# Mutating a minibinder against the major head protein

Target, the major head protein: MKVTYREFGSGINVVSNEHFVAIPYHVDFSKVTEIAYGEVKVVKAGTPMAKNGIKATVTEGKSNAIGILMHDVYDDNPNTSLIVHGFVDKTKAEKNTGETYDEATLAALPMIQLL

Starting binder: SLFTVEESIAEHAGDTLREWVFIKKSDDSIRLNMTYNIDDPNPILLAHLFDKKTGTLPMIQVTVDPDEIVPSAYEIAEDRIRRYQ

Structure prediction before any mutation:
């Protein structure tokens, strides 16, 4: 029997307060092109994500998002947390991703409010 | 004990989660949220330690054998809440 800890302490998070639910989530880096440093890929905190581990997309006005990434995720540790319920700091998240949340994305995430 | 605890099982985004909220008795601005996906054969226990005074939210990923995940949640809560000062 063994217990292994990985702790991620000091990076950005996009929650507004302590009222959240986050699920264990695995990011699929196979289609990621953004580089954080060197050859290390990143998906930024605040990105809406689909169930398959990939950034959510909008098709015919409907988003497949299931949650919002709480932290920046790097390809050397693709296991992370995904916010599925709670309050996201809109300004902080949009600044970190460089994108805004459209109506389709917000409609897919009724348990998340932007503050 | 060093904390109060609220346990639940709930569905979020199609996953069935066991959830805990541990709140430090001596300082209710410190809380530890834990979850894992019950249906995952190789679960990761996900813990977030929130400090309301600073807004910090370290994430802790814990890999344990599936049969040990519930006992480990309580052991980790005791250890982390005791050490978080």
């Amino acid at each position: 029997m063994k217990v292994t800890y990985r702790e991620f302490g000091s990076g950005i998070n996009v929650v507004s307060n302590e009222h959240f639910v986050a699920i264990p989530y695995h990011v699929d880096f196979s289609k990621v092109t953004e580089i954080a440093y060197g050859e290390v890929k990143v998906v930024k905190a605040g990105t809406p994500m689909a169930k398959n581990g990939i950034k959510a997309t909008v098709t015919e006005g409907k988003s497949n998002a299931i949650g919002i990434l709480m932290h920046d995720v790097y390809d050397d540790n693709p296991n992370t947390s995904l916010i599925v319920h709670g309050f996201v700091d809109k300004t902080k998240a949009e600044k970190n991703t460089g994108e805004t949340y459209d109506e389709a994305t917000l409609a897919a995430l009724p348990m998340i409010q932007l503050l | 004990s060093l904390f109060t605890v609220e346990e639940s099982i709930a569905e979020h985004a199609g996953d069935t989660l066991r959830e805990w909220v541990f709140i430090k008795k001596s300082d209710d601005s410190i809380r530890l949220n834990m979850t894992y996906n019950i249906d995952d054969p190789n679960p990761i226990l996900l813990a977030h330690l929130f400090d309301k005074k600073t807004g910090t939210l370290p994430m802790i990923q814990v890999t344990v054998d599936p049969d040990e995940i519930v006992p480990s949640a309580y052991e980790i809560a005791e250890d982390r809440i005791r050490r978080y000062q």

All structures and changes in binding described here are computed predictions, not measurements.

## 1. L57->I

Binder L57, in strand 5, rests against target N13, V15, F20 and M70. Isoleucine is expected to leave affinity about the same, so the starting design stays. I57 reaches only V15, which suggests that leucine's wider contacts are dispensable.

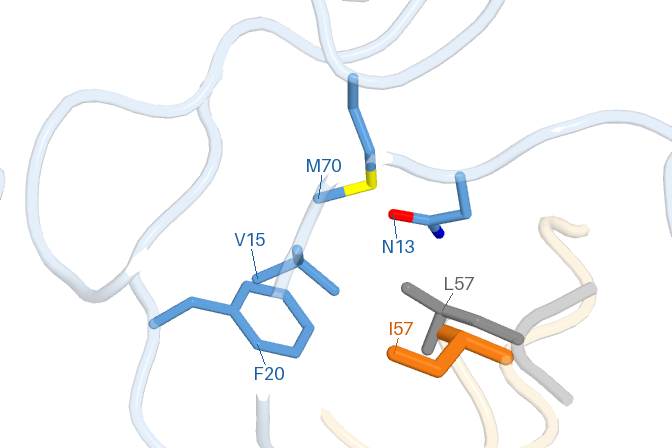
L57->I near target N13, V15, F20 and M70, with the old side chain gray, the new one orange and target residues blue. Here and below, any dashes link polar atoms that lie close in one sampled model; the text follows the consensus of the predictions, so the two can differ.

## 2. Q61->S

Also in strand 5, binder Q61 pairs backbones with target R6, touches F8 and N79, and hydrogen-bonds to the N79 backbone. Predicted affinity holds steady with serine, which is not kept. Only the R6 pairing survives, so the backbone probably matters most here.

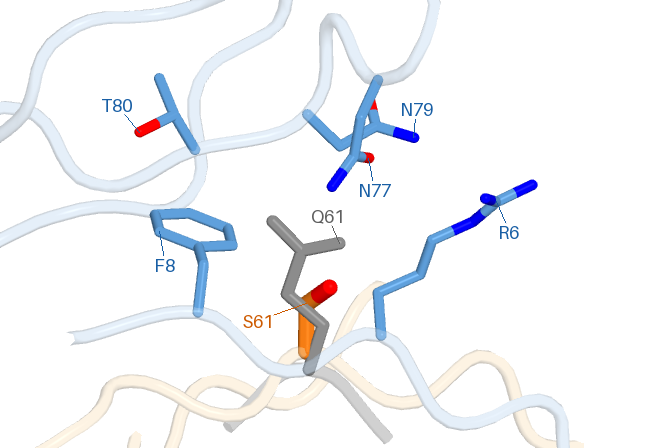
Q61->S beside target R6, F8 and N79.

## 3. I60->L

Binder I60, in the same strand, lies against target E7. No real change in affinity is expected, and isoleucine stays. Leucine adds target Y5, but binder Q61 loses target N79, possibly offsetting the gain.

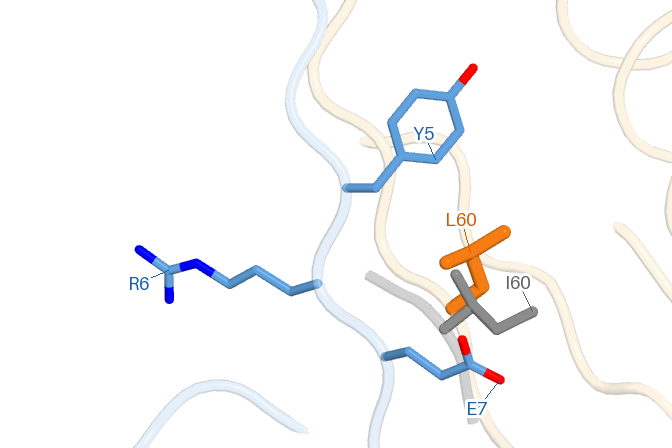
I60->L with target Y5, R6 and E7.

## 4. A13->S

Binder loop residue A13 touches target I66 and hydrogen-bonds through its backbone to K51. The candidate is predicted to be neutral and is set aside. Serine makes the same contacts, its hydroxyl apparently adding little.

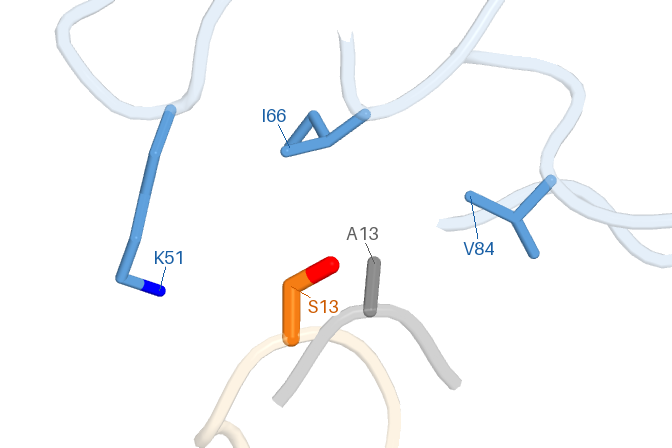
A13->S near target K51, I66 and V84.

## 5. R80->K

R80, in the binder's helix, forms a salt bridge with target E7. Expected affinity is much the same with lysine, so arginine remains. K80 preserves both the positive charge and the bridge, which likely explains the tie.

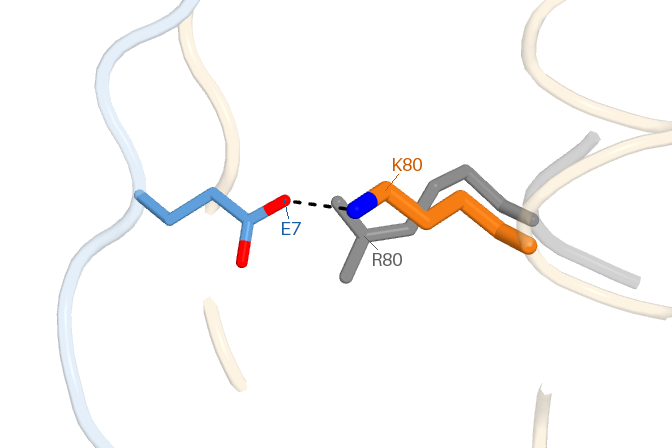
R80->K with target E7.

## 6. P58->R

Binder P58, in strand 5, only grazes target F8 and G9. Arginine is expected to enhance affinity greatly, making this the best design so far. R58 forms a salt bridge with target E7. The charge pair probably helps, and removing proline may also suit a strand that pairs with the target's backbone.

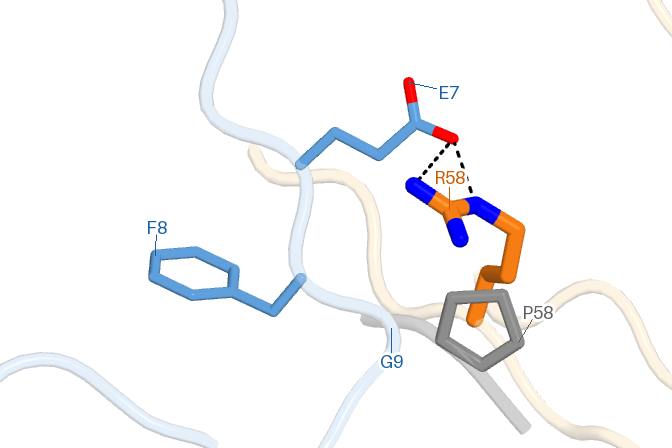
P58->R beside target E7, F8 and G9.

## 7. R80->I

With R58 in place, isoleucine replaces binder R80, the helix's salt-bridge partner for target E7. This is expected to reduce affinity, and the candidate is dropped. I80 leans on target Y5 instead, a contact that apparently cannot repay the lost bridge in this setting.

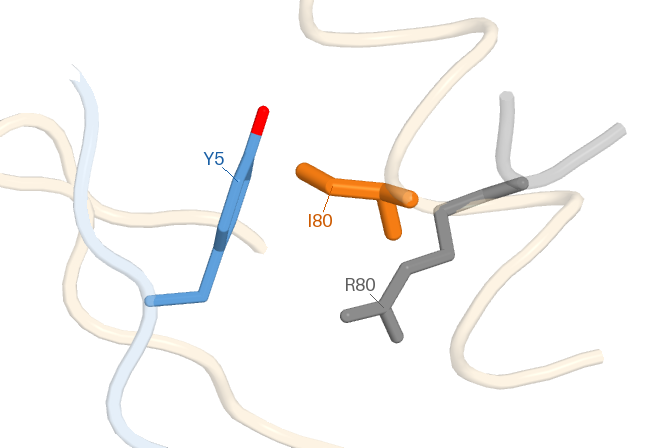
R80->I near target Y5, with the old binder overlaid on the new pose.

## 8. M59->S

Binder M59, in strand 5, pairs backbones with target F8 and contacts F8, H71 and T80. Serine leaves predicted affinity essentially unchanged, so methionine stays. S59 keeps the pairing and trades the T80 contact for a hydrogen bond to H71, while binder R80 loses its bridge to target E7. Gains and losses may cancel.

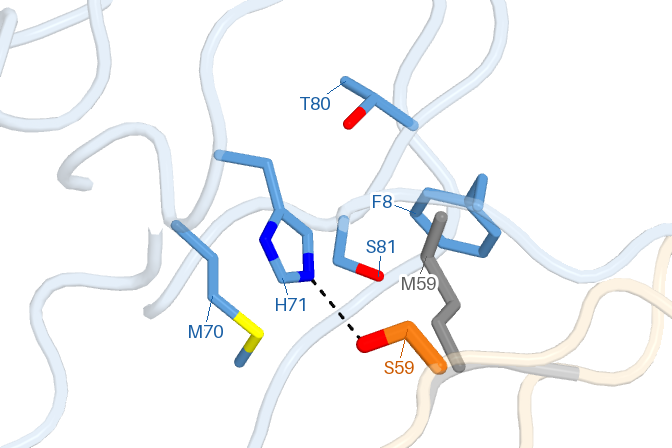
M59->S among target F8, H71 and T80.

## 9. L17->Y

In strand 2, binder L17 touches target I23. Tyrosine is expected to enhance affinity and joins R58 in the best design so far. Y17 spans target I23 and P24, so the larger ring probably covers this nonpolar patch more fully. Aromatic rings often stack well against proline.

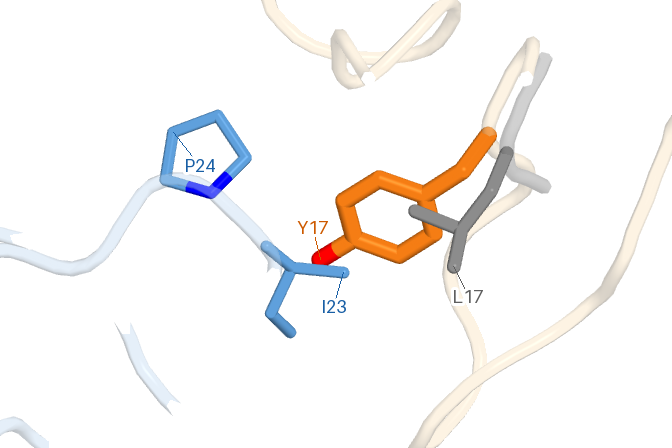
L17->Y with target I23 and P24.

## 10. T35->D

Binder T35, in strand 3, hydrogen-bonds to the backbone of target A22. Aspartate makes no appreciable difference to expected affinity and is not adopted. D35 gives up that bond and touches target I23, suggesting the bond is not essential.

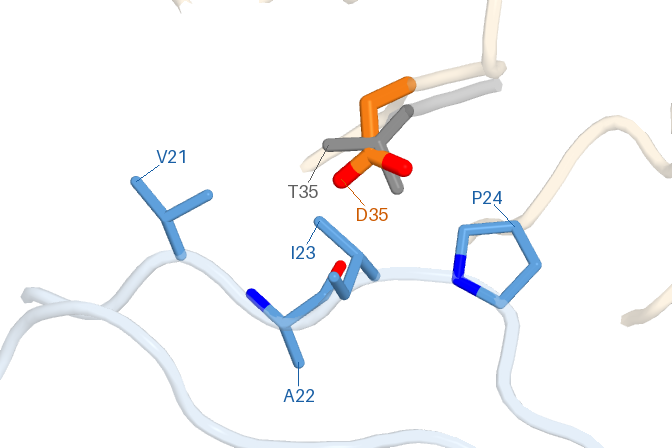
T35->D near target V21, A22, I23 and P24.

## 11. N33->E and M59->S

Binder N33, in strand 3, hydrogen-bonds to the backbones of target E18 and F20, while binder M59 contacts target F8, H71 and T80. Together the mutations are predicted to be neutral, and neither is carried forward. E33 scarcely reaches the target, S59 hydrogen-bonds to H71, and binder R80 again loses its salt bridge. The individual effects could be small or opposing.

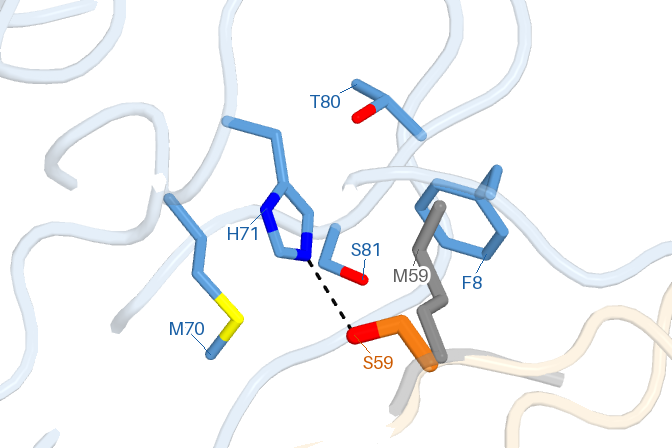
M59->S, one of the paired mutations, near target F8, H71 and T80.

## 12. A13->S

This loop mutation returns in a binder carrying Y17 and R58, where A13 still meets target K51 and I66. Again no shift in affinity is expected, and alanine stays. Serine reproduces the contacts, so either small residue seems to fit.

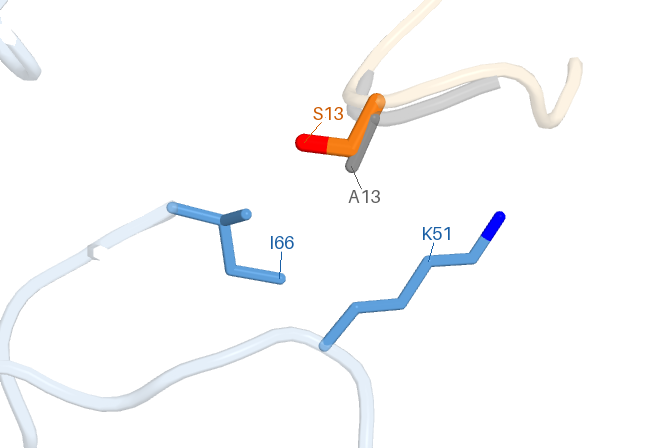
A13->S beside target K51 and I66.

## 13. L46->M

Binder L46, in strand 4, nestles among target A22, I23, P24 and S81. Methionine is expected to reduce affinity sharply, so leucine is retained. M46 touches P24 and T80 but loses A22, I23 and S81. Both residues are hydrophobic, which points to shape: branched leucine probably fills this site better than a longer, flexible chain.

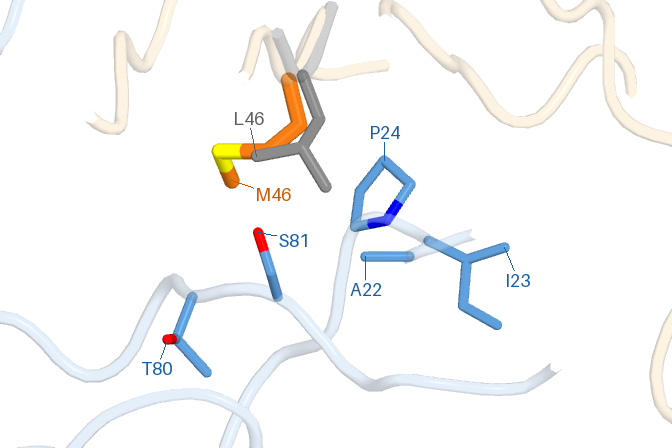
L46->M among target A22, I23, P24, T80 and S81.

## 14. L46->S and D65->L

Binder L46 again starts against target A22, I23, P24 and S81, and binder loop residue D65 just brushes target M1. The pair is expected to reduce affinity and is discarded. S46 keeps P24 and hydrogen-bonds to S81 but loses A22 and I23, while L65 settles against M1. Losing leucine's fit is a plausible cause, although this candidate does not separate the mutations.

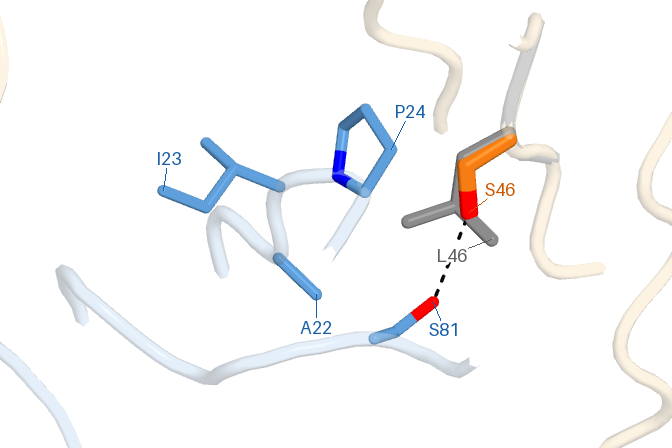
L46->S with target A22, I23, P24 and S81.

## 15. M59->S and R80->I

Binder M59 sits against target F8, H71 and T80, and binder R80 bridges to target E7. Replacing both is expected to enhance affinity, and the pair enters the best design so far. S59 hydrogen-bonds to H71, and I80 rests against target Y5.

Neither mutation helped alone. Both earlier S59 candidates lose the R80 bridge anyway, so isoleucine may add a nonpolar contact at little further cost. That remains an inference, especially as the single mutations were made before binder Y17 was present.

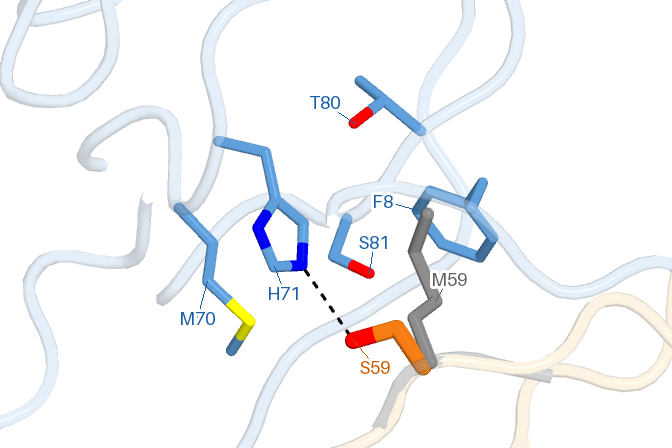
M59->S, made alongside R80->I, near target F8, H71 and T80.

## 16. T63->D

Binder T63, in strand 5, pairs backbones with target T4. Predicted affinity stays level with aspartate, and threonine remains. D63 makes the same bond, which presumably depends little on the side chain.

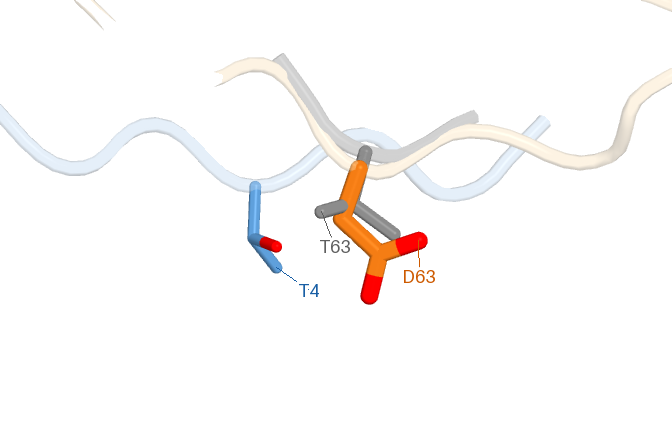
T63->D beside target T4.

## 17. E68->N

In the binder's helix, E68 touches target M1. Asparagine is expected to neither enhance nor reduce affinity and is not kept. N68 holds the same contact, so the negative charge appears unnecessary.

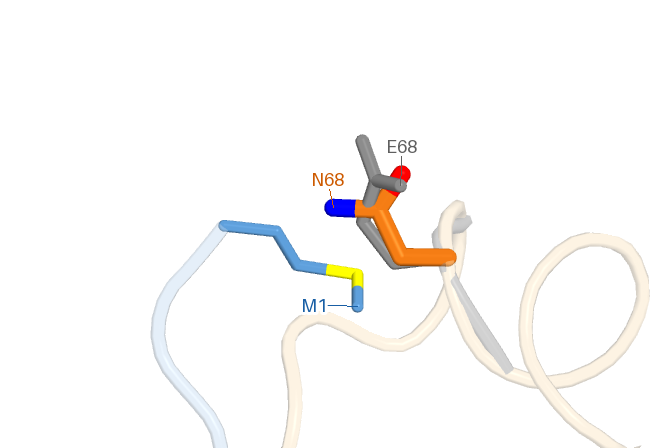
E68->N with target M1.

## The best design and what the predictions favor

Candidate 15 is the best overall. It carries L17->Y, P58->R, M59->S and R80->I, which together are expected to enhance affinity greatly over the start.

Final binder: SLFTVEESIAEHAGDTYREWVFIKKSDDSIRLNMTYNIDDPNPILLAHLFDKKTGTLRSIQVTVDPDEIVPSAYEIAEDIIRRYQ

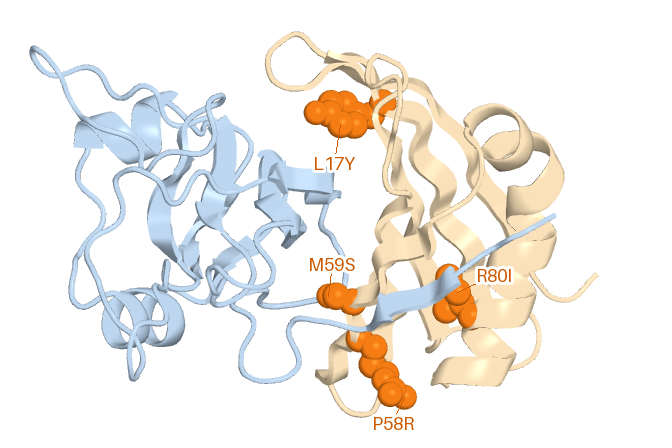
The final complex, with the target pale blue, the binder pale orange and side chains that differ from the start as orange spheres.

The predictions favor a binder strand whose positions 59, 61 and 63 pair with the backbone of target F8, R6 and T4. Several side chains along this strand tolerate substitution, but position 58 strongly prefers arginine, within reach of target E7, over proline.

Against target I23 and P24, they favor leucine at binder position 46 and an aromatic tyrosine at 17. Binder position 80 suits either a positive charge facing target E7 or, better in the final design, isoleucine against target Y5 combined with a serine at 59 that hydrogen-bonds to target H71.

The predictions argue against replacing binder L46, even with another hydrophobic residue such as methionine, and against trading the charge at binder position 80 for isoleucine while M59 remains.